Mutating a minibinder against a sigma factor domain

The target is an RNA polymerase sigma factor 70 region 4 type 2 domain-containing protein from Planctomycetota.

Target sequence: MTKSTGTGQASGQRAAADVDWPAVLASHDRWLRTVLFARLGERQAVDEVMQEVSLAAIEQKAPLADAAKVAPWLYRLAVTQALLYRRRMGRRRKLTENYARRERPSETDSRTSDPLAWLLADERRKLVRVALDRLPARDAEILLLKYGEEWNYHEIARHLGIGHSAVEARLHRARRRLRSELTALDVVEPSGERQV

Starting minibinder sequence: SKEELKRLIKILKEMFDAVSDARSDIEDIVQEELEDLSDKDAEKLAEIHWKIFKKLTKVENVLASMMKILKEELKEL

Predicted structure:
Amino acid sequence: MTKSTGTGQASGQRAAADVDWPAVLASHDRWLRTVLFARLGERQAVDEVMQEVSLAAIEQKAPLADAAKVAPWLYRLAVTQALLYRRRMGRRRKLTENYARRERPSETDSRTSDPLAWLLADERRKLVRVALDRLPARDAEILLLKYGEEWNYHEIARHLGIGHSAVEARLHRARRRLRSELTALDVVEPSGERQV
Amino acid sequence: SKEELKRLIKILKEMFDAVSDARSDIEDIVQEELEDLSDKDAEKLAEIHWKIFKKLTKVENVLASMMKILKEELKEL
Repeated sequence: MTKSTGTGQASGQRAAADVDWPAVLASHDRWLRTVLFARLGERQAVDEVMQEVSLAAIEQKAPLADAAKVAPWLYRLAVTQALLYRRRMGRRRKLTENYARRERPSETDSRTSDPLAWLLADERRKLVRVALDRLPARDAEILLLKYGEEWNYHEIARHLGIGHSAVEARLHRARRRLRSELTALDVVEPSGERQV
Repeated sequence: SKEELKRLIKILKEMFDAVSDARSDIEDIVQEELEDLSDKDAEKLAEIHWKIFKKLTKVENVLASMMKILKEELKEL
């Protein structure tokens, strides 16, 4: 009696060489930068890591097995490259702590997209940025994708490779955490009945 | 009963939040360990971290799906 093995690897496979990487990277650039901003918090860091993501995609360092899943595959690259970038900055910081502190560049006005541009008031935008910095990166990420990129639940689910119910649950948690941080900053009054 | 379903949903919400919190704690630990490793070993740990990340994502997906099922059943009561 012979056993047969399934043919799962052969079905649906498309080679990475068939992918138009410049076009694909351009179409995914904005949301990948949003993901990176949630993890890195600095525009220059986002720019540097986006270059690393683009290079890793073109070189296929972690090969894309299914071209239909390019978005969650790019998300993996972004998460991984952000970790390695933070490692490099942490090691660089340790090396420079033994020398005179160097002048840090002043924060400059951004001409590129600001993932908080959807907020109306500039002072609220600054306070929300502080609150987002206090959240776990994944909570900040999904808030920025939902409200900054104005994605619906299906777009978030498809790009991150997660279930639709999980998007709902993550958003509910992230909104609760954001409200808690804003309350701690005296931005939002705790909900409750008005006093007589 | 409605009260039993509400209790089950609450338990699943707490489990979901605990998994999400653990995920954040794991990332902080990995970030610290990466700084002490060679470039090759740091890349390998980052790959391992992604594998753990995916498994925790599957756990979150299952918990969220279970909550959805119970919330739909609650509407029928």

All structures and binding effects described here are predicted by computation, not measured in a laboratory.

1. Problem: With the starting binder as the reference, what does p.Ser24Asp/p.Ser65Ala do? Solution: The candidate is a better predicted binder and becomes the reference. In the binder's first helix, Ser24 only grazes target Pro136, whereas Asp24 rests against it and forms a salt bridge with target Arg173, despite the like charge of target Asp139 nearby. Position 65, in the second helix, brushes target Ser165 either way. The new charge pair is the likelier cause, though neither mutation is tested alone.

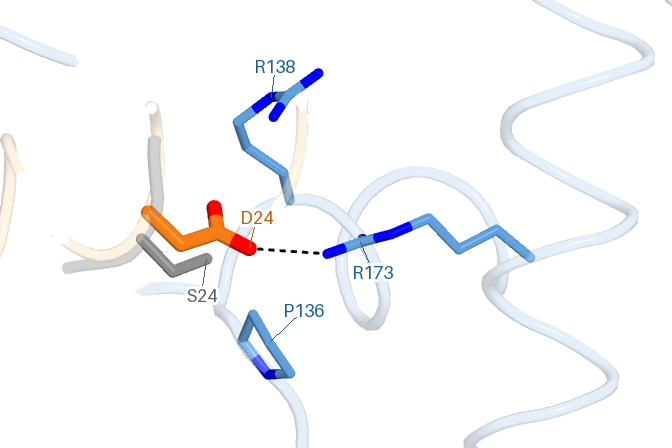
The p.Ser24Asp site beside target Pro136, Arg138 and Arg173, with the old side chain gray, the new one orange and target residues blue. In every panel, a dashed line is a polar contact in that particular model; the text follows the consensus of the predictions, so the two can differ.

2. Problem: How does p.Phe16Met/p.Glu27Val/p.Ala64Lys compare with the reference? Solution: It is strongly disfavored by the calculation, with no reliable placement on the target. In the reference, Phe16 lies against target Ala169 and Arg170, Glu27 against target Leu83, and Ala64 against target Ser165 and Ala166. Losing the aromatic ring, shortening residue 27 or crowding lysine into alanine's space could each be responsible.

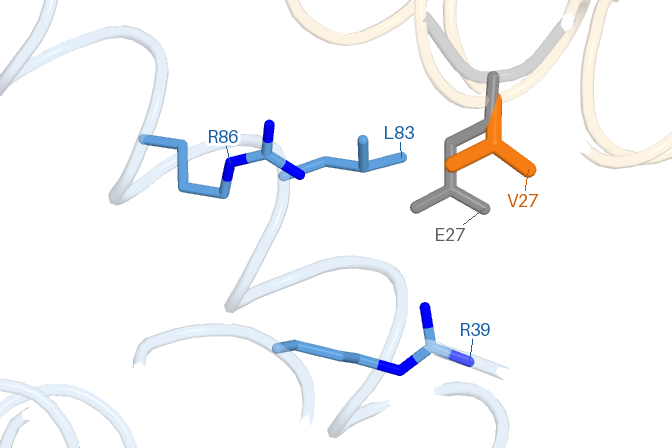
The p.Glu27Val site, overlaid on the reference pose, with target Arg39, Leu83 and Arg86.

3. Problem: What follows from p.Ser20Gly/p.Glu35Trp/p.Asn61Ser? Solution: The modelled interaction gets much weaker, and the binder's position becomes uncertain. The reference has Ser20 against target Arg173, Glu35 paired with target Lys94, and Asn61 hydrogen-bonded to the backbone of target Gly163. Glycine tends to loosen helices, tryptophan cannot form a salt bridge, and serine may not reach that backbone.

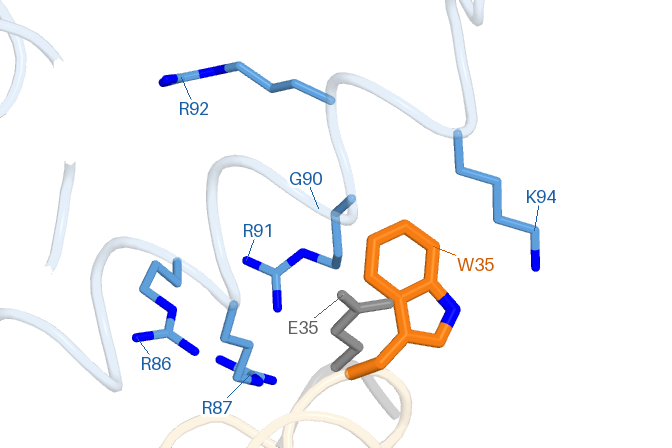
The p.Glu35Trp site with target Gly90, Arg91 and Lys94.

4. Problem: Where does p.Asp24Leu/p.Ala42Gly leave the binder? Solution: It is a far poorer predicted binder, without a dependable binding geometry. Leucine lacks the charge that links Asp24 to target Arg173. In the second helix, glycine removes the methyl group that Ala42 sets against target Arg87. Either loss might matter.

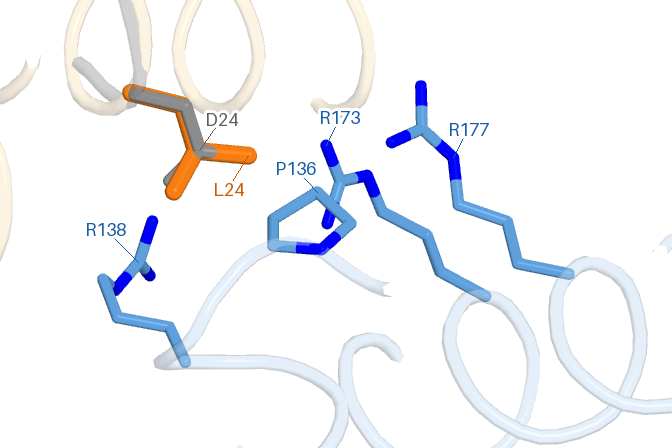
The p.Asp24Leu site, overlaid on the reference pose, with target Pro136, Arg138 and Arg173.

5. Problem: What is the effect of p.Asp17Asn/p.Ala42Gln? Solution: The calculation strongly disfavors it and cannot settle on a complex. Asp17 only skims target Arg173 and Arg176, but neutralizing it may weaken attraction to that basic patch. Glutamine may also be too long for Ala42's place beside target Arg87.

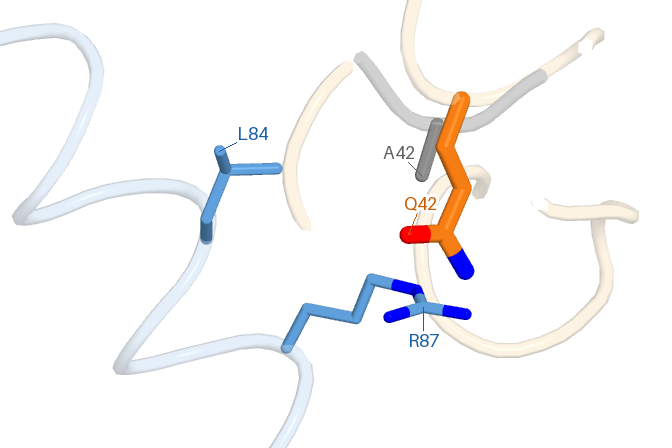
The p.Ala42Gln site, overlaid on the reference pose, with target Leu84 and Arg87.

6. Problem: How does p.Arg23Trp/p.Asp39Tyr/p.Glu43Ile fare? Solution: The modelled interaction gets weaker. Trp23 keeps arginine's contact with target Arg138 without the like charge, and position 43 still just brushes target Leu84. Tyr39, however, only grazes target Arg87, where Asp39 makes a salt bridge. That loss plausibly outweighs any relief from repulsion. Binder Glu27 also slips off target Leu83.

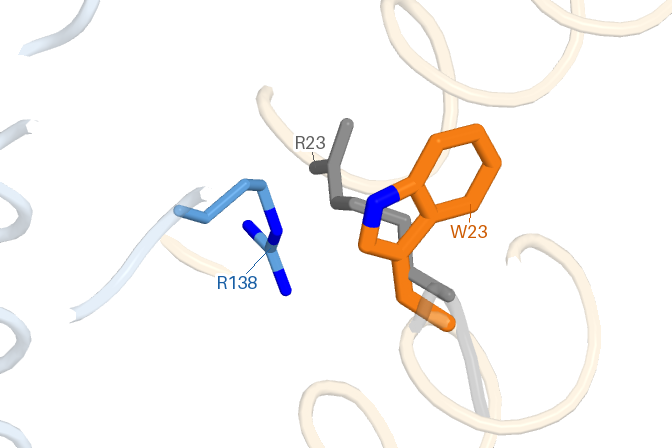
The p.Arg23Trp site with target Arg138.

7. Problem: What happens with p.Gln31Ala/p.Glu47Asp/p.Glu60Asn? Solution: This is a poorer predicted binder. Gln31 hydrogen-bonds to the backbone of target Leu83 and leans on target Arg86, while the shorter alanine hardly reaches either. Asp47 preserves the salt bridge to target Arg76, but Asn60 loses the one to target Arg138. Binder Glu27 now pairs with Arg138, apparently without making up for these losses.

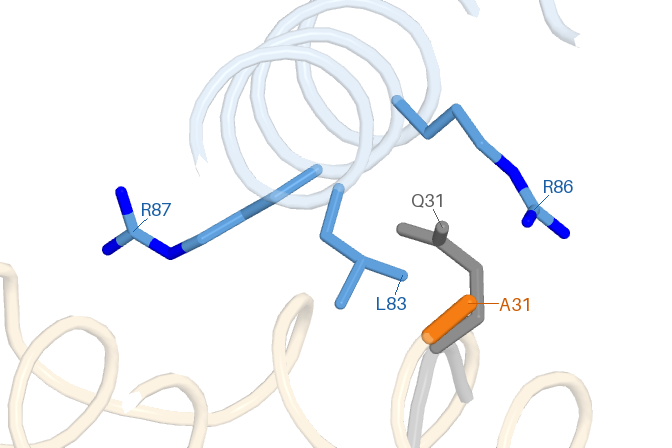
The p.Gln31Ala site with target Leu83, Arg86 and Arg87.

8. Problem: How does the calculation judge p.Gln31Glu/p.Asp39Tyr/p.Ala42Tyr? Solution: It is heavily disfavored, and no trustworthy arrangement emerges. Glutamate lacks the amide hydrogens that Gln31 can offer the backbone of target Leu83. The tyrosines remove Asp39's salt bridge to target Arg87 and add bulk beside that same arginine, possibly crowding it.

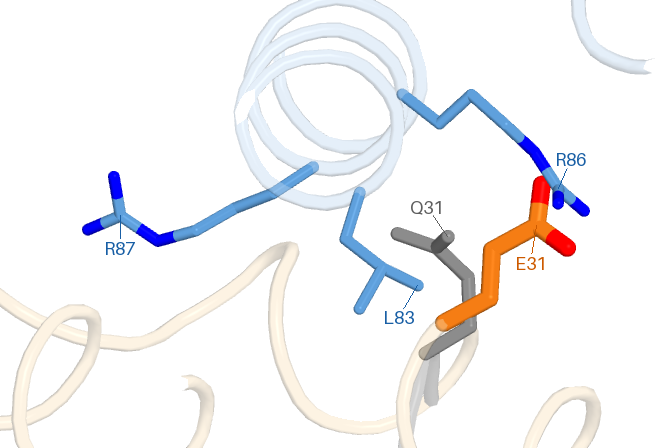
The p.Gln31Glu site, overlaid on the reference pose, with target Leu83, Arg86 and Arg87.

9. Problem: What comes of p.Asp24Glu/p.Leu37Val/p.Ala42Gln? Solution: The modelled interaction becomes far weaker, with the docking left in doubt. Glu24 keeps the charge suited to target Arg173 but adds length. Leu37, in the loop between the binder's helices, hydrogen-bonds through its backbone to target Arg87, and branched valine could reshape that turn. Gln42 also appears in candidate 5, making it a suspect, though an unproven one.

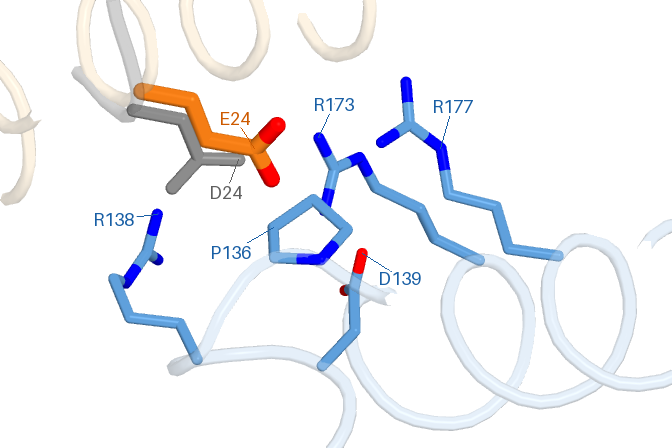
The p.Asp24Glu site, overlaid on the reference pose, with target Pro136, Asp139 and Arg173.

10. Problem: What does p.Leu34Glu/p.Asp36Glu do to the design? Solution: The result is a much poorer predicted binder that cannot be placed with confidence. Near the end of the first helix, Leu34 nestles against target Leu83 and Arg87, while Asp36 merely skirts target Arg91 and Lys94. Putting a charge into leucine's nonpolar contact seems costlier than lengthening a peripheral acid.

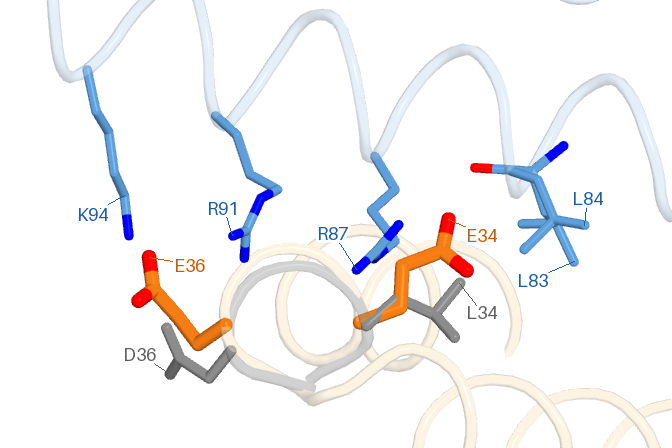
The p.Leu34Glu/p.Asp36Glu sites, overlaid on the reference pose, with target Leu83, Arg87, Arg91 and Lys94.

11. Problem: How does p.Lys13Glu/p.Lys58Asp/p.Lys68Ser measure up? Solution: It is favored by the calculation and becomes the reference. Lys13 only grazes target His172, whereas Glu13 hydrogen-bonds to it and forms a salt bridge with target Arg176. Binder Asp17 also pairs with target Arg173. Position 58 has no lasting contact either way, and Ser68 touches target Ser165 less than lysine does. Shedding positive charge probably suits this arginine-rich surface, though the individual contributions are unresolved.

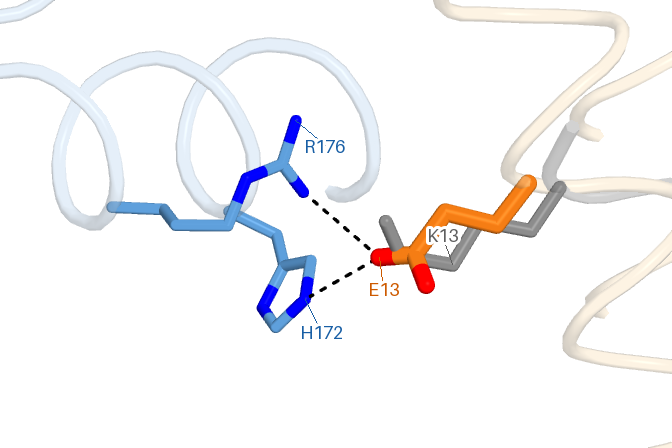
The p.Lys13Glu site with target His172 and Arg176.

12. Problem: What changes with p.Glu43Ala/p.Thr57Arg/p.Ala65Leu? Solution: The modelled interaction weakens sharply, leaving no credible bound position. The original second-helix residues make only glancing contacts, with target Leu84, Ile162 and Ser165 respectively, so lost contacts explain little. Added bulk at 57 or 65, or the shift toward positive charge, may be at fault.

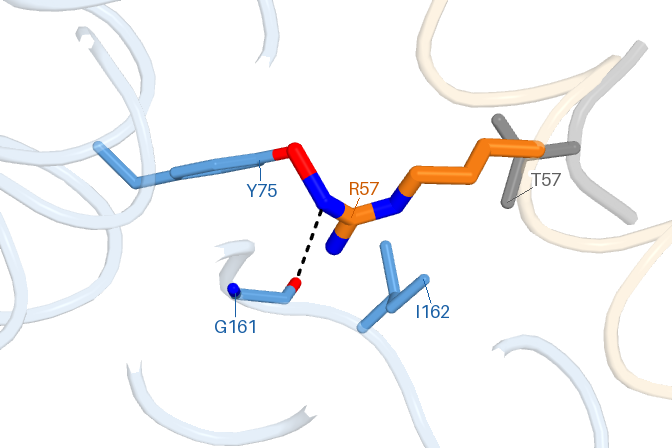
The p.Thr57Arg site with target Tyr75, Gly161 and Ile162.

13. Problem: What is the verdict on p.Ala64Asn/p.Ser68Tyr? Solution: The candidate is a far poorer predicted binder. Ala64 fits against target Ser165 and Ala166, but Asn64 only brushes Ser165, and Tyr68 loses serine's light contact there. Binder Asp17 gives up its salt bridge to target Arg173, although Glu27 gains one to target Arg39. Larger side chains may fit poorly at this end of the second helix.

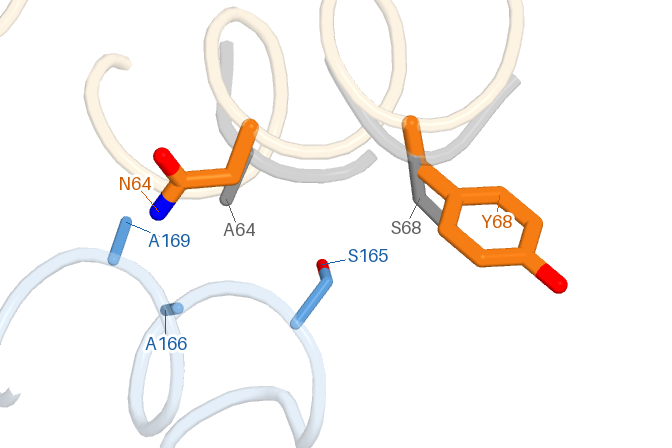
The p.Ala64Asn/p.Ser68Tyr sites with target Ser165, Ala166 and Ala169.

14. Problem: Where does p.Arg23His/p.Val30Ile/p.Gln31Phe stand? Solution: Predicted binding is essentially unchanged, so the reference stays. His23 replaces a like-charge encounter with a hydrogen bond to target Arg138, and position 30 still only skims target Leu83. Phe31 gives up glutamine's hydrogen bond but spreads across target Leu83, Arg86 and Arg87. Gains and losses may cancel, with broader packing standing in for a polar contact.

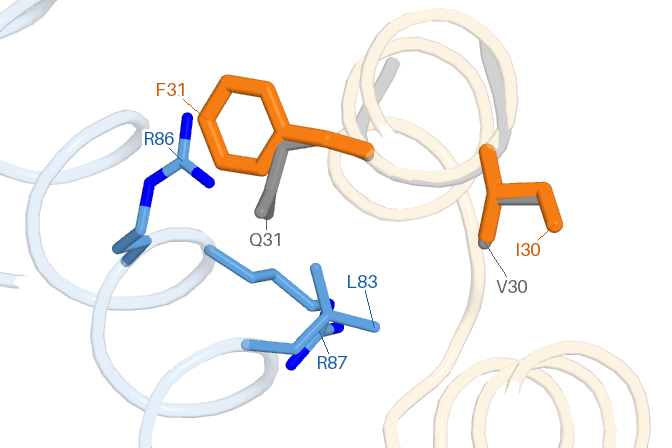
The p.Val30Ile/p.Gln31Phe sites with target Leu83, Arg86 and Arg87.

15. Problem: What results from p.Arg23Ile/p.Ala46Leu/p.Phe53Tyr? Solution: The modelled interaction gets stronger, and this candidate becomes the reference. Ile23 lies against target Arg138 without repelling it, while Tyr53 touches that arginine more lightly than phenylalanine does. Leu46 brings a larger nonpolar side chain to alanine's contact with target Leu84. Binder Asp24 and Glu27 gain salt bridges to target Arg138 and Arg39, while Asp17 loses its link to target Arg173, and Glu35 and Ala42 ease off target Arg87. The same new bridges appear in candidate 14 without net benefit, so Leu46 is a plausible, untested explanation.

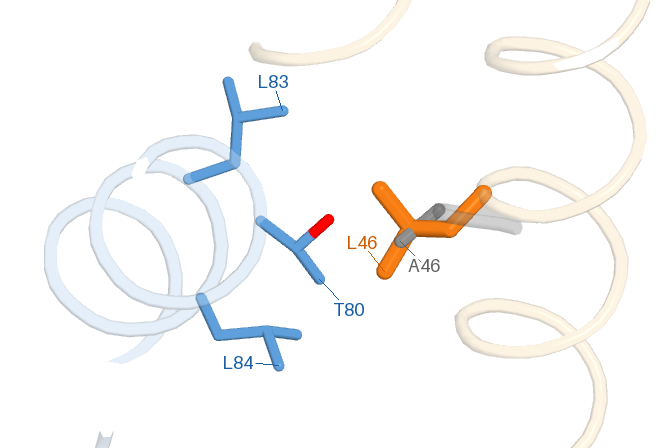
The p.Ala46Leu site with target Thr80, Leu83 and Leu84.

16. Problem: How does p.Ile26Val/p.Glu43Gln/p.Ile48Leu turn out? Solution: The calculation shows no clear preference, and the reference is kept. None of these binder positions holds a persistent target contact before or after, which fits the small effect of such conservative mutations. Binder Trp50 loses contact with target Val79, at no evident cost.

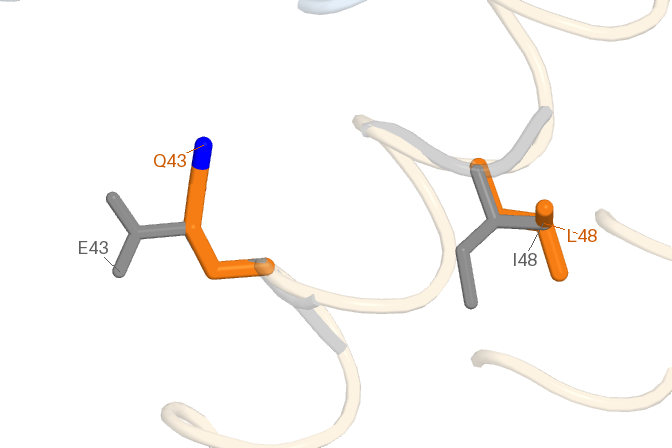
The p.Glu43Gln/p.Ile48Leu sites, with no target residue close enough to draw.

17. Problem: What does p.Glu35Leu/p.Asp39Leu/p.Ala64Asn bring? Solution: It is strongly disfavored by the calculation. Leu35 retains the contacts with target Gly90 and Arg91 and adds one with target Arg87, but Leu39 forfeits the salt bridge to Arg87. Asn64 stays against target Ser165 and Ala166, so its contacts show no obvious penalty. The broken bridge and the loss of negative charge are likely contributors.

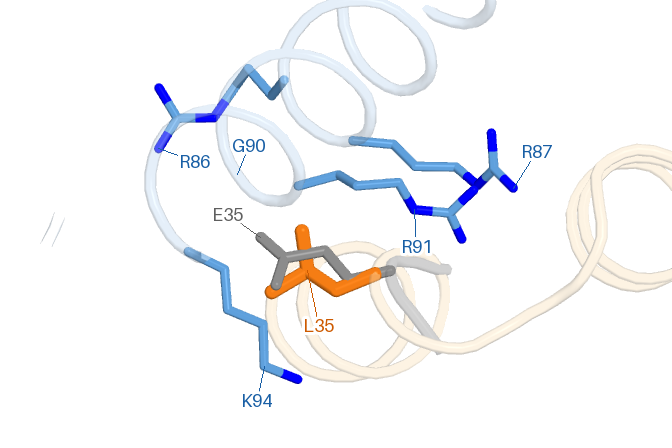
The p.Glu35Leu site with target Arg87, Gly90 and Arg91.

The best design overall is candidate 15, which also carries the mutations of candidates 1 and 11. It is a far better predicted binder than the starting design, with a confidently modelled interface.

Final sequence: SKEELKRLIKILEEMFDAVSDAIDDIEDIVQEELEDLSDKDAEKLLEIHWKIYKKLTDVENVLAAMMSILKEELKEL

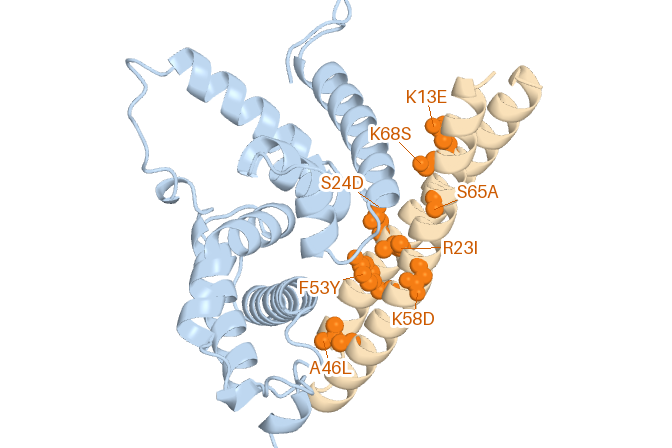
The final complex, with the target pale blue, the binder pale orange and side chains that differ from the start shown as orange spheres.

For this basic target, the predictions favor well-placed acids. Binder Asp17, Asp21 and Asp24 meet target Arg176, Arg177 and Arg173, while Asp24 and Glu60 pair with Arg138. Binder Glu27, Asp36 and Asp39 engage target Arg39, Lys94 and Arg87. Glu13 belongs to a favored candidate, although its contacts are not among the final model's main ones.

The favored packing comes from binder Phe16 against target Ala169 and Arg170, Ile23 against Arg138, Leu34 against Leu83, Leu46 against Leu84, and Trp50 against Arg76 and Val79. Binder Gln31 and Asn61 supply hydrogen bonds to the target backbone, though position 31 appears to tolerate phenylalanine. Small residues seem to suit binder positions 20, 42 and 64.

The predictions argue against added positive charge, a charge at Leu34, bulk near target Ser165, and replacing Asp24, Asp39, Ala42 or Ala64. Every candidate combines mutations, so these preferences for single positions remain inferences.